Student: The target is a flavin reductase domain protein from Pseudomonadota: MNQASQLAAHANVPEPHTRHSALESPDIDIAAFKKAMRRLTSTVTLVATEHEGTPYGMAATAVSSVCSDPPSILVCINHSASVYLPLLERGKFSVNLLQTGQAELVSVFGGAVNGPARFESGDWQQAQGVPYLRTAQATPFCSVAQRMTCGTHEIIIGLVEKTAVAEVISPLLWQDGKPAASTPLLV

The starting minibinder has 63 residues: KGDFGEFYDNPEDRRRAEESSERADKFSEEEQAEIVRRAKAESGGDFDRFNDALERLIAEAEQ

Folding the sequences together gives this model.
Amino acid sequence: MNQASQLAAHANVPEPHTRHSALESPDIDIAAFKKAMRRLTSTVTLVATEHEGTPYGMAATAVSSVCSDPPSILVCINHSASVYLPLLERGKFSVNLLQTGQAELVSVFGGAVNGPARFESGDWQQAQGVPYLRTAQATPFCSVAQRMTCGTHEIIIGLVEKTAVAEVISPLLWQDGKPAASTPLLV
Amino acid sequence: KGDFGEFYDNPEDRRRAEESSERADKFSEEEQAEIVRRAKAESGGDFDRFNDALERLIAEAEQ
């Protein structure tokens, strides 16, 4: 009898215990966790949507490609963020990867300005039924495909329906809690 | 209003940004945009100087 048959013989157990492992806080020092995460350098993005004629957006770095087939990304959005409920109700959003000339938008969309007034800063346009930043480094345009709650945040899977991409590469990075630029390696 | 997370790790910086945001809410969208434009021009694109300028210009506009 192989290993799979032995596991099947015990298959009448309750569902695996996975539902709360991410919600129970381990003993790690939070300062140590944050220090480690500050080493994960990433492009700063603005996540933007529109609901019932009102634009919403936030600055975020918790963004990643997921796969190419289908073309998918993820974004992690704090449940307390003003963009959260409007984004889910709209079901569509843009992810605007910032370029080095746009560092002030991090503050504006990171909370220093509230509401639609934040969209008075930046070269905002409309496409795919949502706002997007015309001068961004790149903009995936997404529809919400899946989502999952993780602690204080929602992990949202977006299907990428269109992109806009700048020719000049100059990404605005968040490195060790500060804005930074990239330098290509010579090798 | 809950947007301050990962960009304001220092509690004092976060408190300053939250206070500045609440004060700015009293201005029209056009006035806020002008304050932001002035803060950007003054800071020369530096993130920390932009935030300091923004806080100061909001306080000045309240006078």
């Amino acid at each position: 009898m192989n290993q799979a048959s032995q596991l099947a013989a015990h298959a009448n157990v309750p569902e695996p215990h996975t539902r709360h492992s991410a919600l129970e806080s381990p003993d790690i020092d939070i300062a140590a966790f944050k220090k480690a995460m500050r080493r994960l350098t990433s492009t700063v993005t603005l996540v933007a949507t529109e609901h019932e004629g009102t634009p919403y957006g936030m600055a975020a770095t918790a963004v990643s490609s997921v796969c190419s087939d289908p073309p998918s990304i993820l974004v992690c959005i704090n449940h307390s963020a003003s963009v959260y409920l409007p984004l889910l109700e709209r079901g569509k959003f843009s992810v605007n990867l910032l370029q080095t000339g746009q560092a002030e938008l991090v503050s504006v969309f990171g909370g220093a300005v509230n509401g639609p007034a934040r969209f008075e800063s930046g070269d905002w346009q409309q496409a795919q039924g949502v706002p997007y930043l015309r001068t961004a480094q790149a903009t995936p345009f997404c529809s919400v495909a899946q989502r999952m709650t993780c602690g204080t945040h929602e992990i949202i899977i977006g299907l990428v329906e269109k992109t806009a991409v700048a020719e000049v590469i100059s990404p605005l990075l968040w490195q060790d809690g500060k804005p930074a630029a990239s330098t290509p390696l010579l090798v | 209003k809950g947007d301050f997370g990962e960009f304001y790790d220092n509690p004092e910086d976060r408190r300053r940004a939250e206070e500045s945001s609440e004060r700015a809410d009293k201005f029209s969208e056009e006035e806020q945009a002008e304050i932001v434009r002035r803060a950007k021009a003054e800071s020369g694109g530096d993130f920390d100087r932009f935030n300091d300028a923004l806080e100061r210009l909001i306080a000045e506009a309240e006078q």

Where does it sit?

Tutor: Every structure and effect on binding here is computed rather than measured. The binder's opening loop sets Phe7 among the target's Val44, Ala59, Ala60, Thr61, Val106 and Trp174. Its three helices lie mainly along the target's stretch from Glu104 to Glu120.

Student: What does Tyr8Met do?

Tutor: Tyr8, in the opening loop, grazes target Ser107, Gly110 and Ala112. Predicted affinity rises, making this design the incumbent. Met8 rests against target Thr61 and Trp174, with a backbone hydrogen bond to the latter. Its flexible side chain probably fits where the ring cannot.

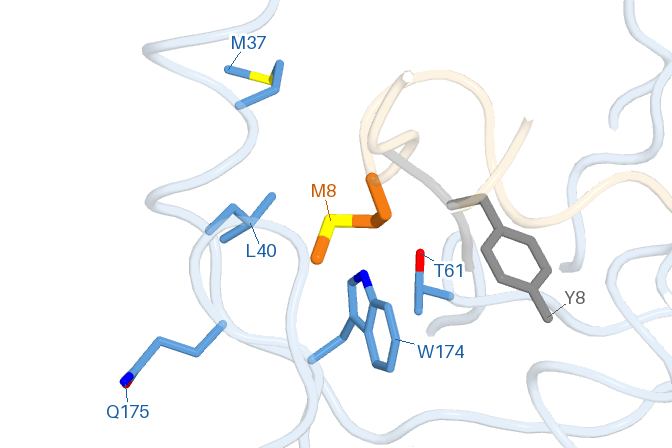
Tyr8Met (old side chain gray, new orange) near target Thr61 and Trp174 (blue), with the old binder overlaid on the new pose. Each close-up shows one of several predicted models, with close polar atoms joined by dashes; the text follows the consensus of the predictions, so the two can differ.

Student: And Lys1Asp with Glu6His?

Tutor: In that loop, Lys1 brushes target Asn114 and Glu6 touches target His153. The design underperforms in silico. Asp1 bonds with target Ser82 and Arg118, and His6 meets target Phe33, but packing lost elsewhere, at target Ala112 and Ser107, may outweigh this.

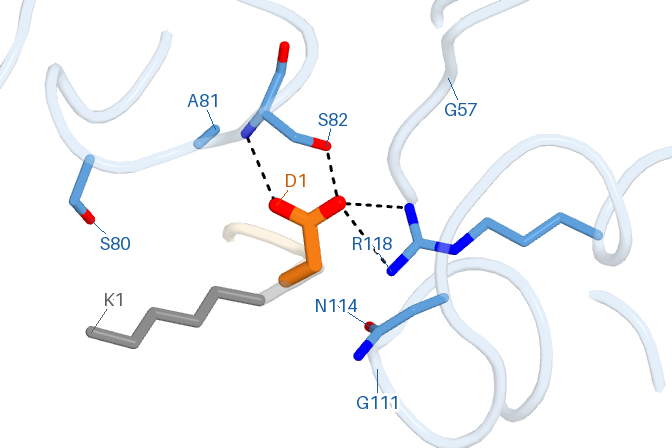
Lys1Asp near target Ser82 and Arg118.

Student: What about Phe47Tyr and Phe50Leu in the third helix?

Tutor: Phe47 contacts target Val106, Ser107, Trp174 and Pro179; Phe50 covers target Glu104, Ser107 and Val108. Predicted binding is weaker, with no reliable placement. An added hydroxyl or a lost ring might suit these partly hydrophobic surfaces poorly.

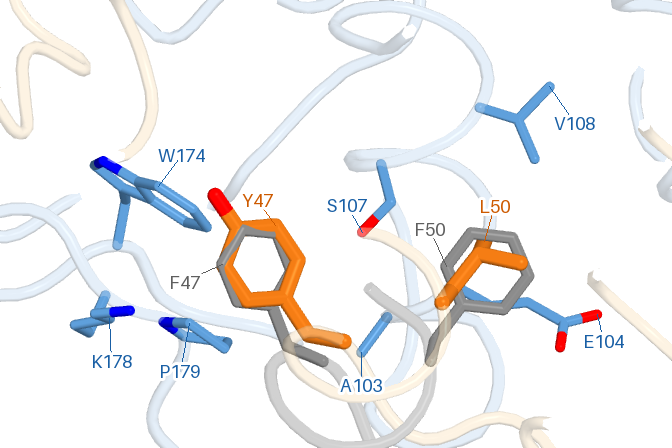
Phe47Tyr and Phe50Leu near target Val108 and Trp174.

Student: Arg14Val with Phe47Ile?

Tutor: Arg14, in the first helix, has no steady partner, while Phe47 occupies the patch by target Trp174. This is a poorer predicted binder. Its position is uncertain, so contacts cannot explain why.

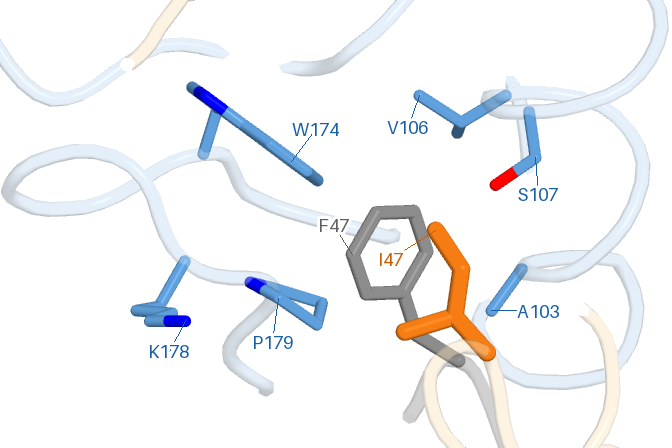
Phe47Ile near target Trp174 and Pro179.

Student: How about Gly2Val, Phe47Val and Phe50His?

Tutor: Loop residue Gly2 skims target Gly111, and both phenylalanines supply the third helix's packing. Predicted affinity falls sharply, without a dependable pose. Removing two hydrophobic rings together is a plausible cause.

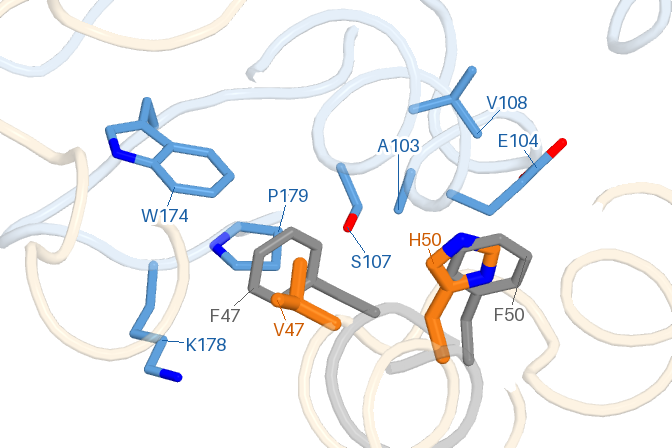
Phe47Val and Phe50His overlaid on the earlier pose, near target Val108 and Trp174.

Student: And Phe4Tyr with Phe47Val?

Tutor: Loop residue Phe4 touches target Ala59, Gly110 and Val106, sharing the last with Phe47. The pair is expected to reduce affinity. Tyr4 loses target Ala59, and Val47 reaches only target Ala103, suggesting valine is too small.

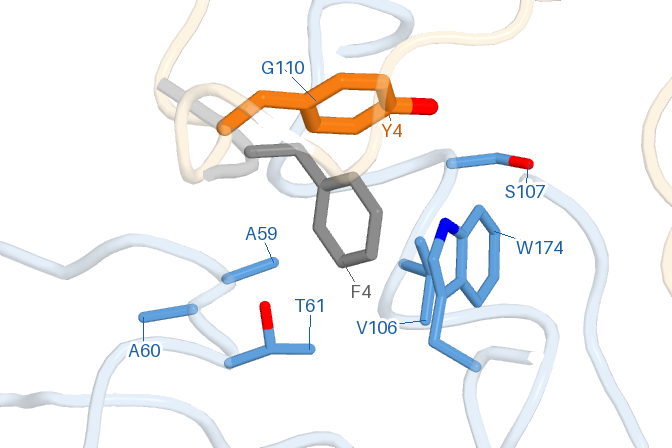
Phe4Tyr near target Val106 and Gly110.

Student: What does Lys40Ser do alone?

Tutor: Lys40, in the second helix, lies against target Glu104 and forms a salt bridge with it. Predicted binding weakens, and placement becomes uncertain. Serine may offer too little surface to replace those contacts.

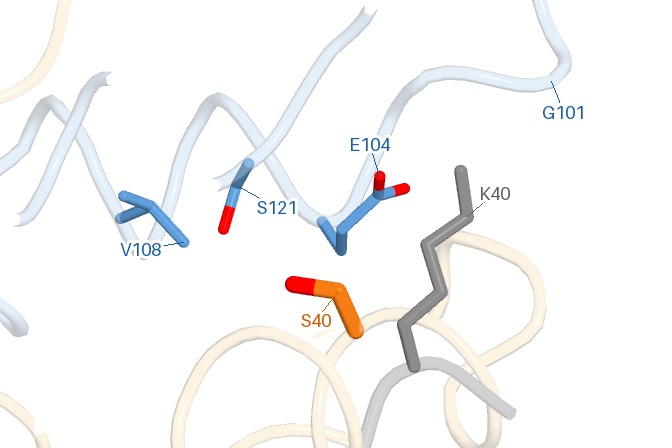
Lys40Ser overlaid on the earlier pose, near target Glu104 and Ser121.

Student: Phe4Lys, Gly5Ala and Phe47Ile?

Tutor: Both phenylalanines contact target Val106, while loop residue Gly5 grazes target Ala59. Predicted affinity is about level, so the incumbent stays. Lys4 makes little contact, Ala5 forms a backbone hydrogen bond with target Gly110, and Ile47 retains target Val106, Trp174 and Pro179. Gains and losses may cancel.

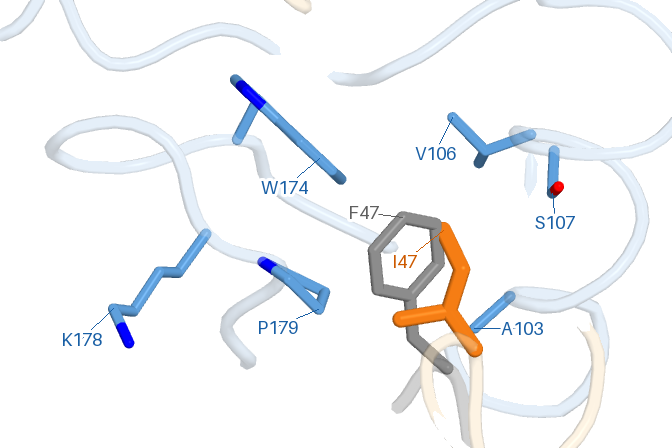
Phe47Ile near target Val106, Trp174 and Pro179.

Student: What of Phe7Tyr, Val36Phe and Phe50Tyr?

Tutor: In the incumbent, Phe7 touches target Phe33 and Met37, second-helix Val36 brushes target Val108, Val113 and Ser121, and Phe50 covers target Val108. The design underperforms badly in silico and has no trustworthy pose. Every substitution adds bulk, so crowding is possible.

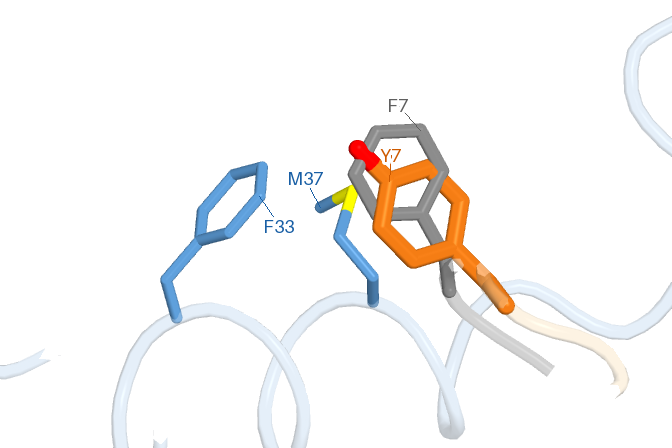
Phe7Tyr near target Phe33 and Met37.

Student: Asp9Trp, Ala33Tyr and Leu54Met?

Tutor: Loop residue Asp9 skims target Arg38, second-helix Ala33 contacts target Glu120, and third-helix Leu54 grazes target Ala112. Predicted affinity falls. Trp9 reaches target Gly110, Tyr33 adds target Pro116 and Ala117, and Met54 stays peripheral. These added contacts do not explain the decline.

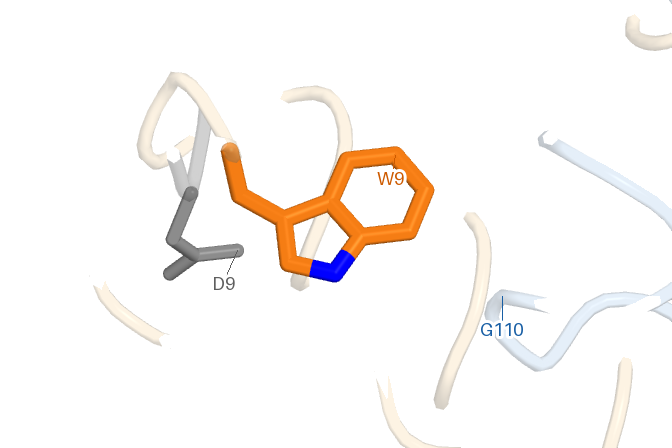
Asp9Trp near target Gly110.

Student: And Ser21Ala with Lys40Thr?

Tutor: First-helix Ser21 hydrogen-bonds to the backbone of target Gly111, and Lys40 pairs with target Glu104. Predicted binding is much stronger, and both substitutions join the incumbent. Ala21 makes only light contact, but Thr40 packs and hydrogen-bonds with target Ser121. Binder Val36 gains target Val113 and Glu120, and binder Arg37 forms a salt bridge with that glutamate. Threonine's extra methyl, compared with serine, may help seat the second helix, though neither substitution is isolated.

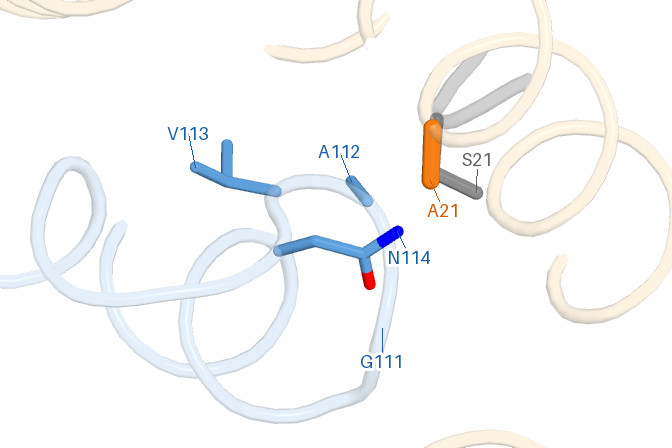
Ser21Ala near target Gly111, Ala112 and Asn114.

Student: How do Phe47Ile and Asn51Phe fare?

Tutor: Phe47 now also touches target Ala103, and Asn51, one turn along, hydrogen-bonds to target Ser107. Predicted binding hardly changes, and the incumbent stands. Ile47 holds target Ala103, Trp174 and Pro179; Phe51 covers target Ser107 and Ala112. New packing may offset lost polar contacts, including salt bridges to target Lys178.

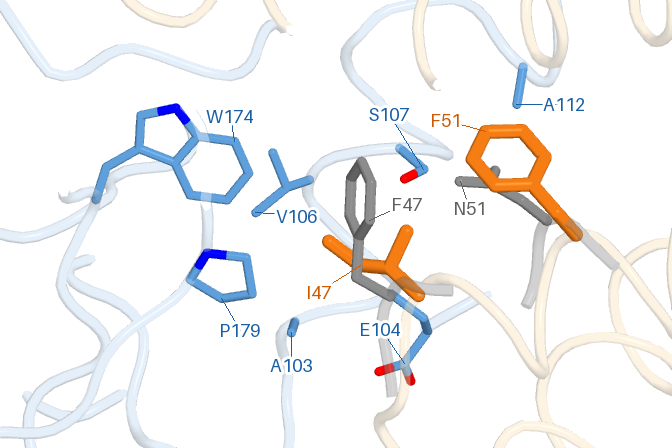
Phe47Ile and Asn51Phe near target Ser107, Ala112 and Trp174.

Student: Phe4Arg, Asn10Thr and Ala21Tyr?

Tutor: Phe4 lies against target Ala59, Val106 and Gly110; loop residue Asn10 brushes target Arg38, and Ala21 target Gly111. This is a far poorer predicted binder, with no reliable placement. Tyrosine may be too large for position 21, but the other substitutions could contribute.

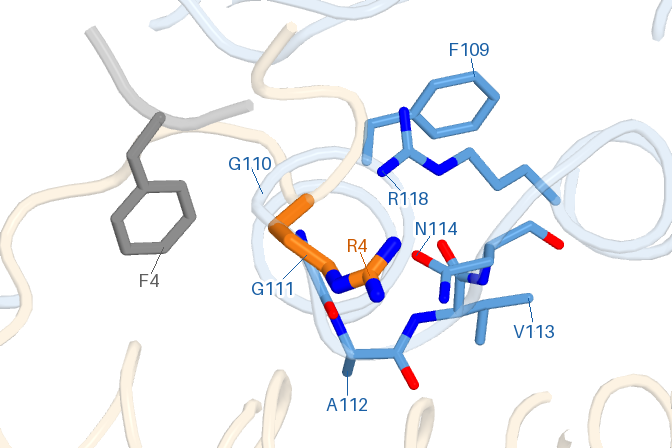
Phe4Arg overlaid on the earlier pose, near target Gly110 and Arg118.

Student: What about Arg37Lys with Asp46Asn?

Tutor: Second-helix Arg37 pairs with target Glu120, and loop residue Asp46 skims target Glu104. Predicted affinity is essentially unchanged, so neither is kept. Both replacements only graze those partners, suggesting this salt bridge contributes little.

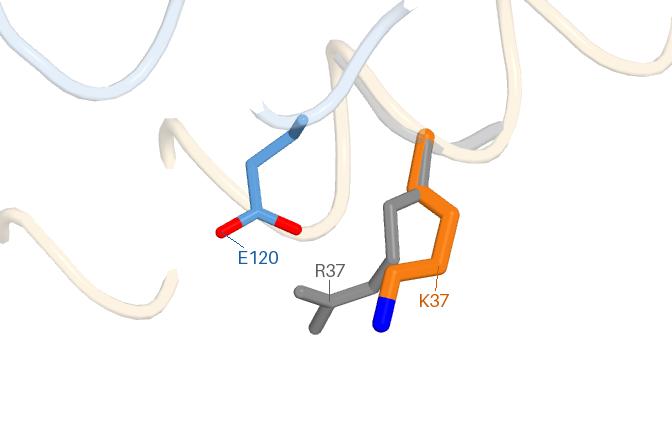
Arg37Lys near target Glu120.

Student: Asp9Glu and Val36His?

Tutor: Asp9 has a backbone hydrogen bond to target Arg38, and Val36 nestles against target Val113 and Glu120. The pair is expected to reduce affinity greatly, and the pose is unresolved. A larger, polar histidine may fit valine's niche poorly.

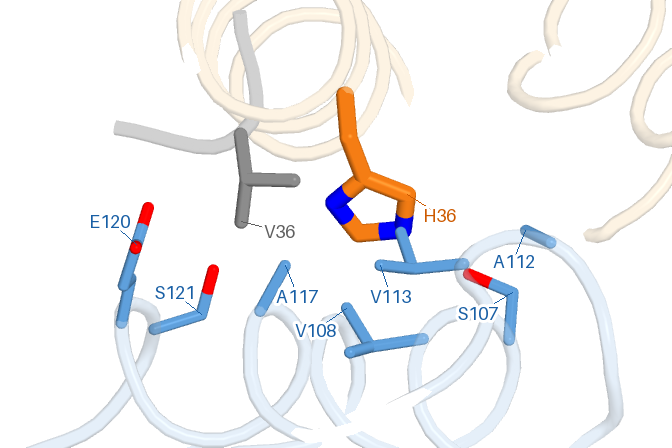
Val36His near target Val113 and Glu120.

Student: And Gly5Ala, Glu18Gln and Phe47Ile?

Tutor: Gly5 bonds backbone to backbone with target Ala59, first-helix Glu18 has no steady partner, and Phe47 fills the patch by target Trp174. The design outperforms the incumbent in silico and replaces it. Ala5 touches target Ala59 and Gly110, shifting its backbone bond to the latter. Gln18 remains unengaged, and Ile47 contacts target Ala103, Trp174 and Pro179. The loop and third helix may settle better together.

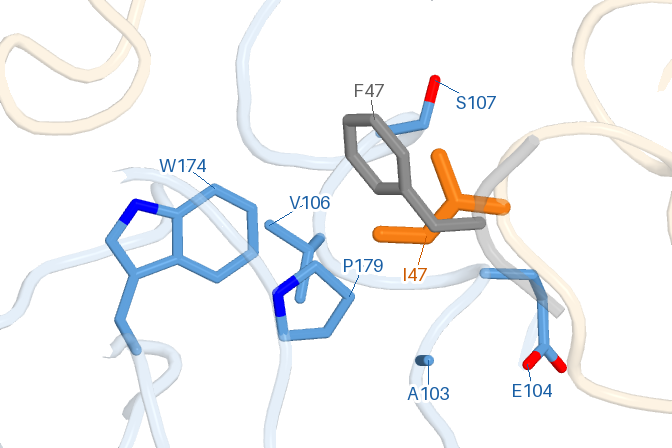
Phe47Ile near target Ala103, Trp174 and Pro179.

Student: Phe4Lys, Glu6Thr and Asn10Asp?

Tutor: Phe4 now rests on target Gly111, Glu6 hydrogen-bonds to target Asn78 and His153, and Asn10 has no steady contact. Predicted binding is weaker. Lys4 and Thr6 scarcely reach the target, and Asp10 stays free. Binder Asp3, Ala5 and Phe7 lose backbone hydrogen bonds, suggesting a loosened loop.

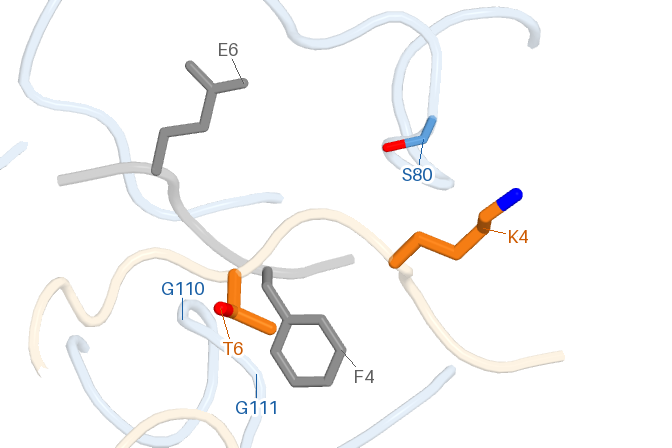
Glu6Thr and Phe4Lys near target Ser80 and Gly110, with the old binder overlaid on the new pose.

Student: What does Ile47Phe do alone?

Tutor: Ile47 sits against target Ala103, Trp174 and Pro179. Predicted affinity falls steeply. Phe47 contacts target Val106 and Trp174, and the opening loop's contacts rearrange. This isolates isoleucine's advantage in this background, perhaps because the ring competes with the loop for space.

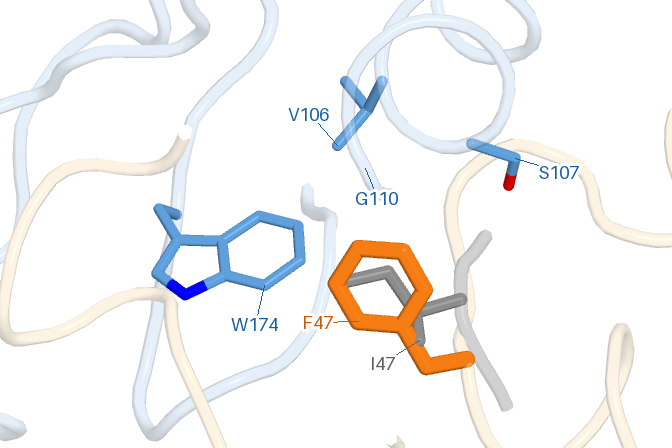
Ile47Phe near target Val106 and Trp174, with the old binder overlaid on the new pose.

Student: Which design is best overall?

Tutor: The one carrying Gly5Ala, Tyr8Met, Glu18Gln, Ser21Ala, Lys40Thr and Phe47Ile. It is a far better predicted binder than the start, with a confidently modelled interface: KGDFAEFMDNPEDRRRAQESAERADKFSEEEQAEIVRRATAESGGDIDRFNDALERLIAEAEQ

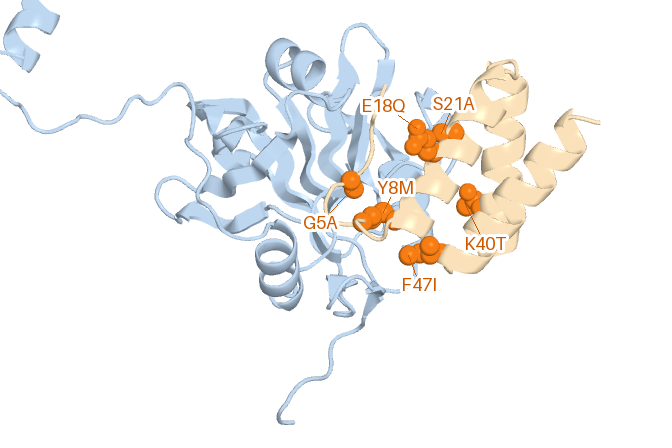
The final complex, with the target pale blue, the binder pale orange and changed side chains as orange spheres.

Student: So what does this target want from a binder?

Tutor: The predictions favor an opening loop with a hydrophobic center: Phe7 by target Val44 and Trp174, flexible Met8 by target Val106, and small Ala5 against target Gly110. Acidic side chains surround it, with Asp3 meeting target Ser82 and Arg118, Glu6 target Asn78 and His153, and Asp9 target Arg38.

On the binder's helices, they favor small Ala21 together with Thr40 at target Ser121, compact Val36 at target Val113, and aromatic Phe50 over target Val108. Ile47 suits target Trp174 and Pro179 in the final setting, though earlier designs containing it show no gain.

They disfavor serine at binder position 40, and designs with bulky residues at 21 or 36, valine or tyrosine at 47, or a replacement for Phe50. Those last warnings come from combined substitutions, so individual blame remains uncertain.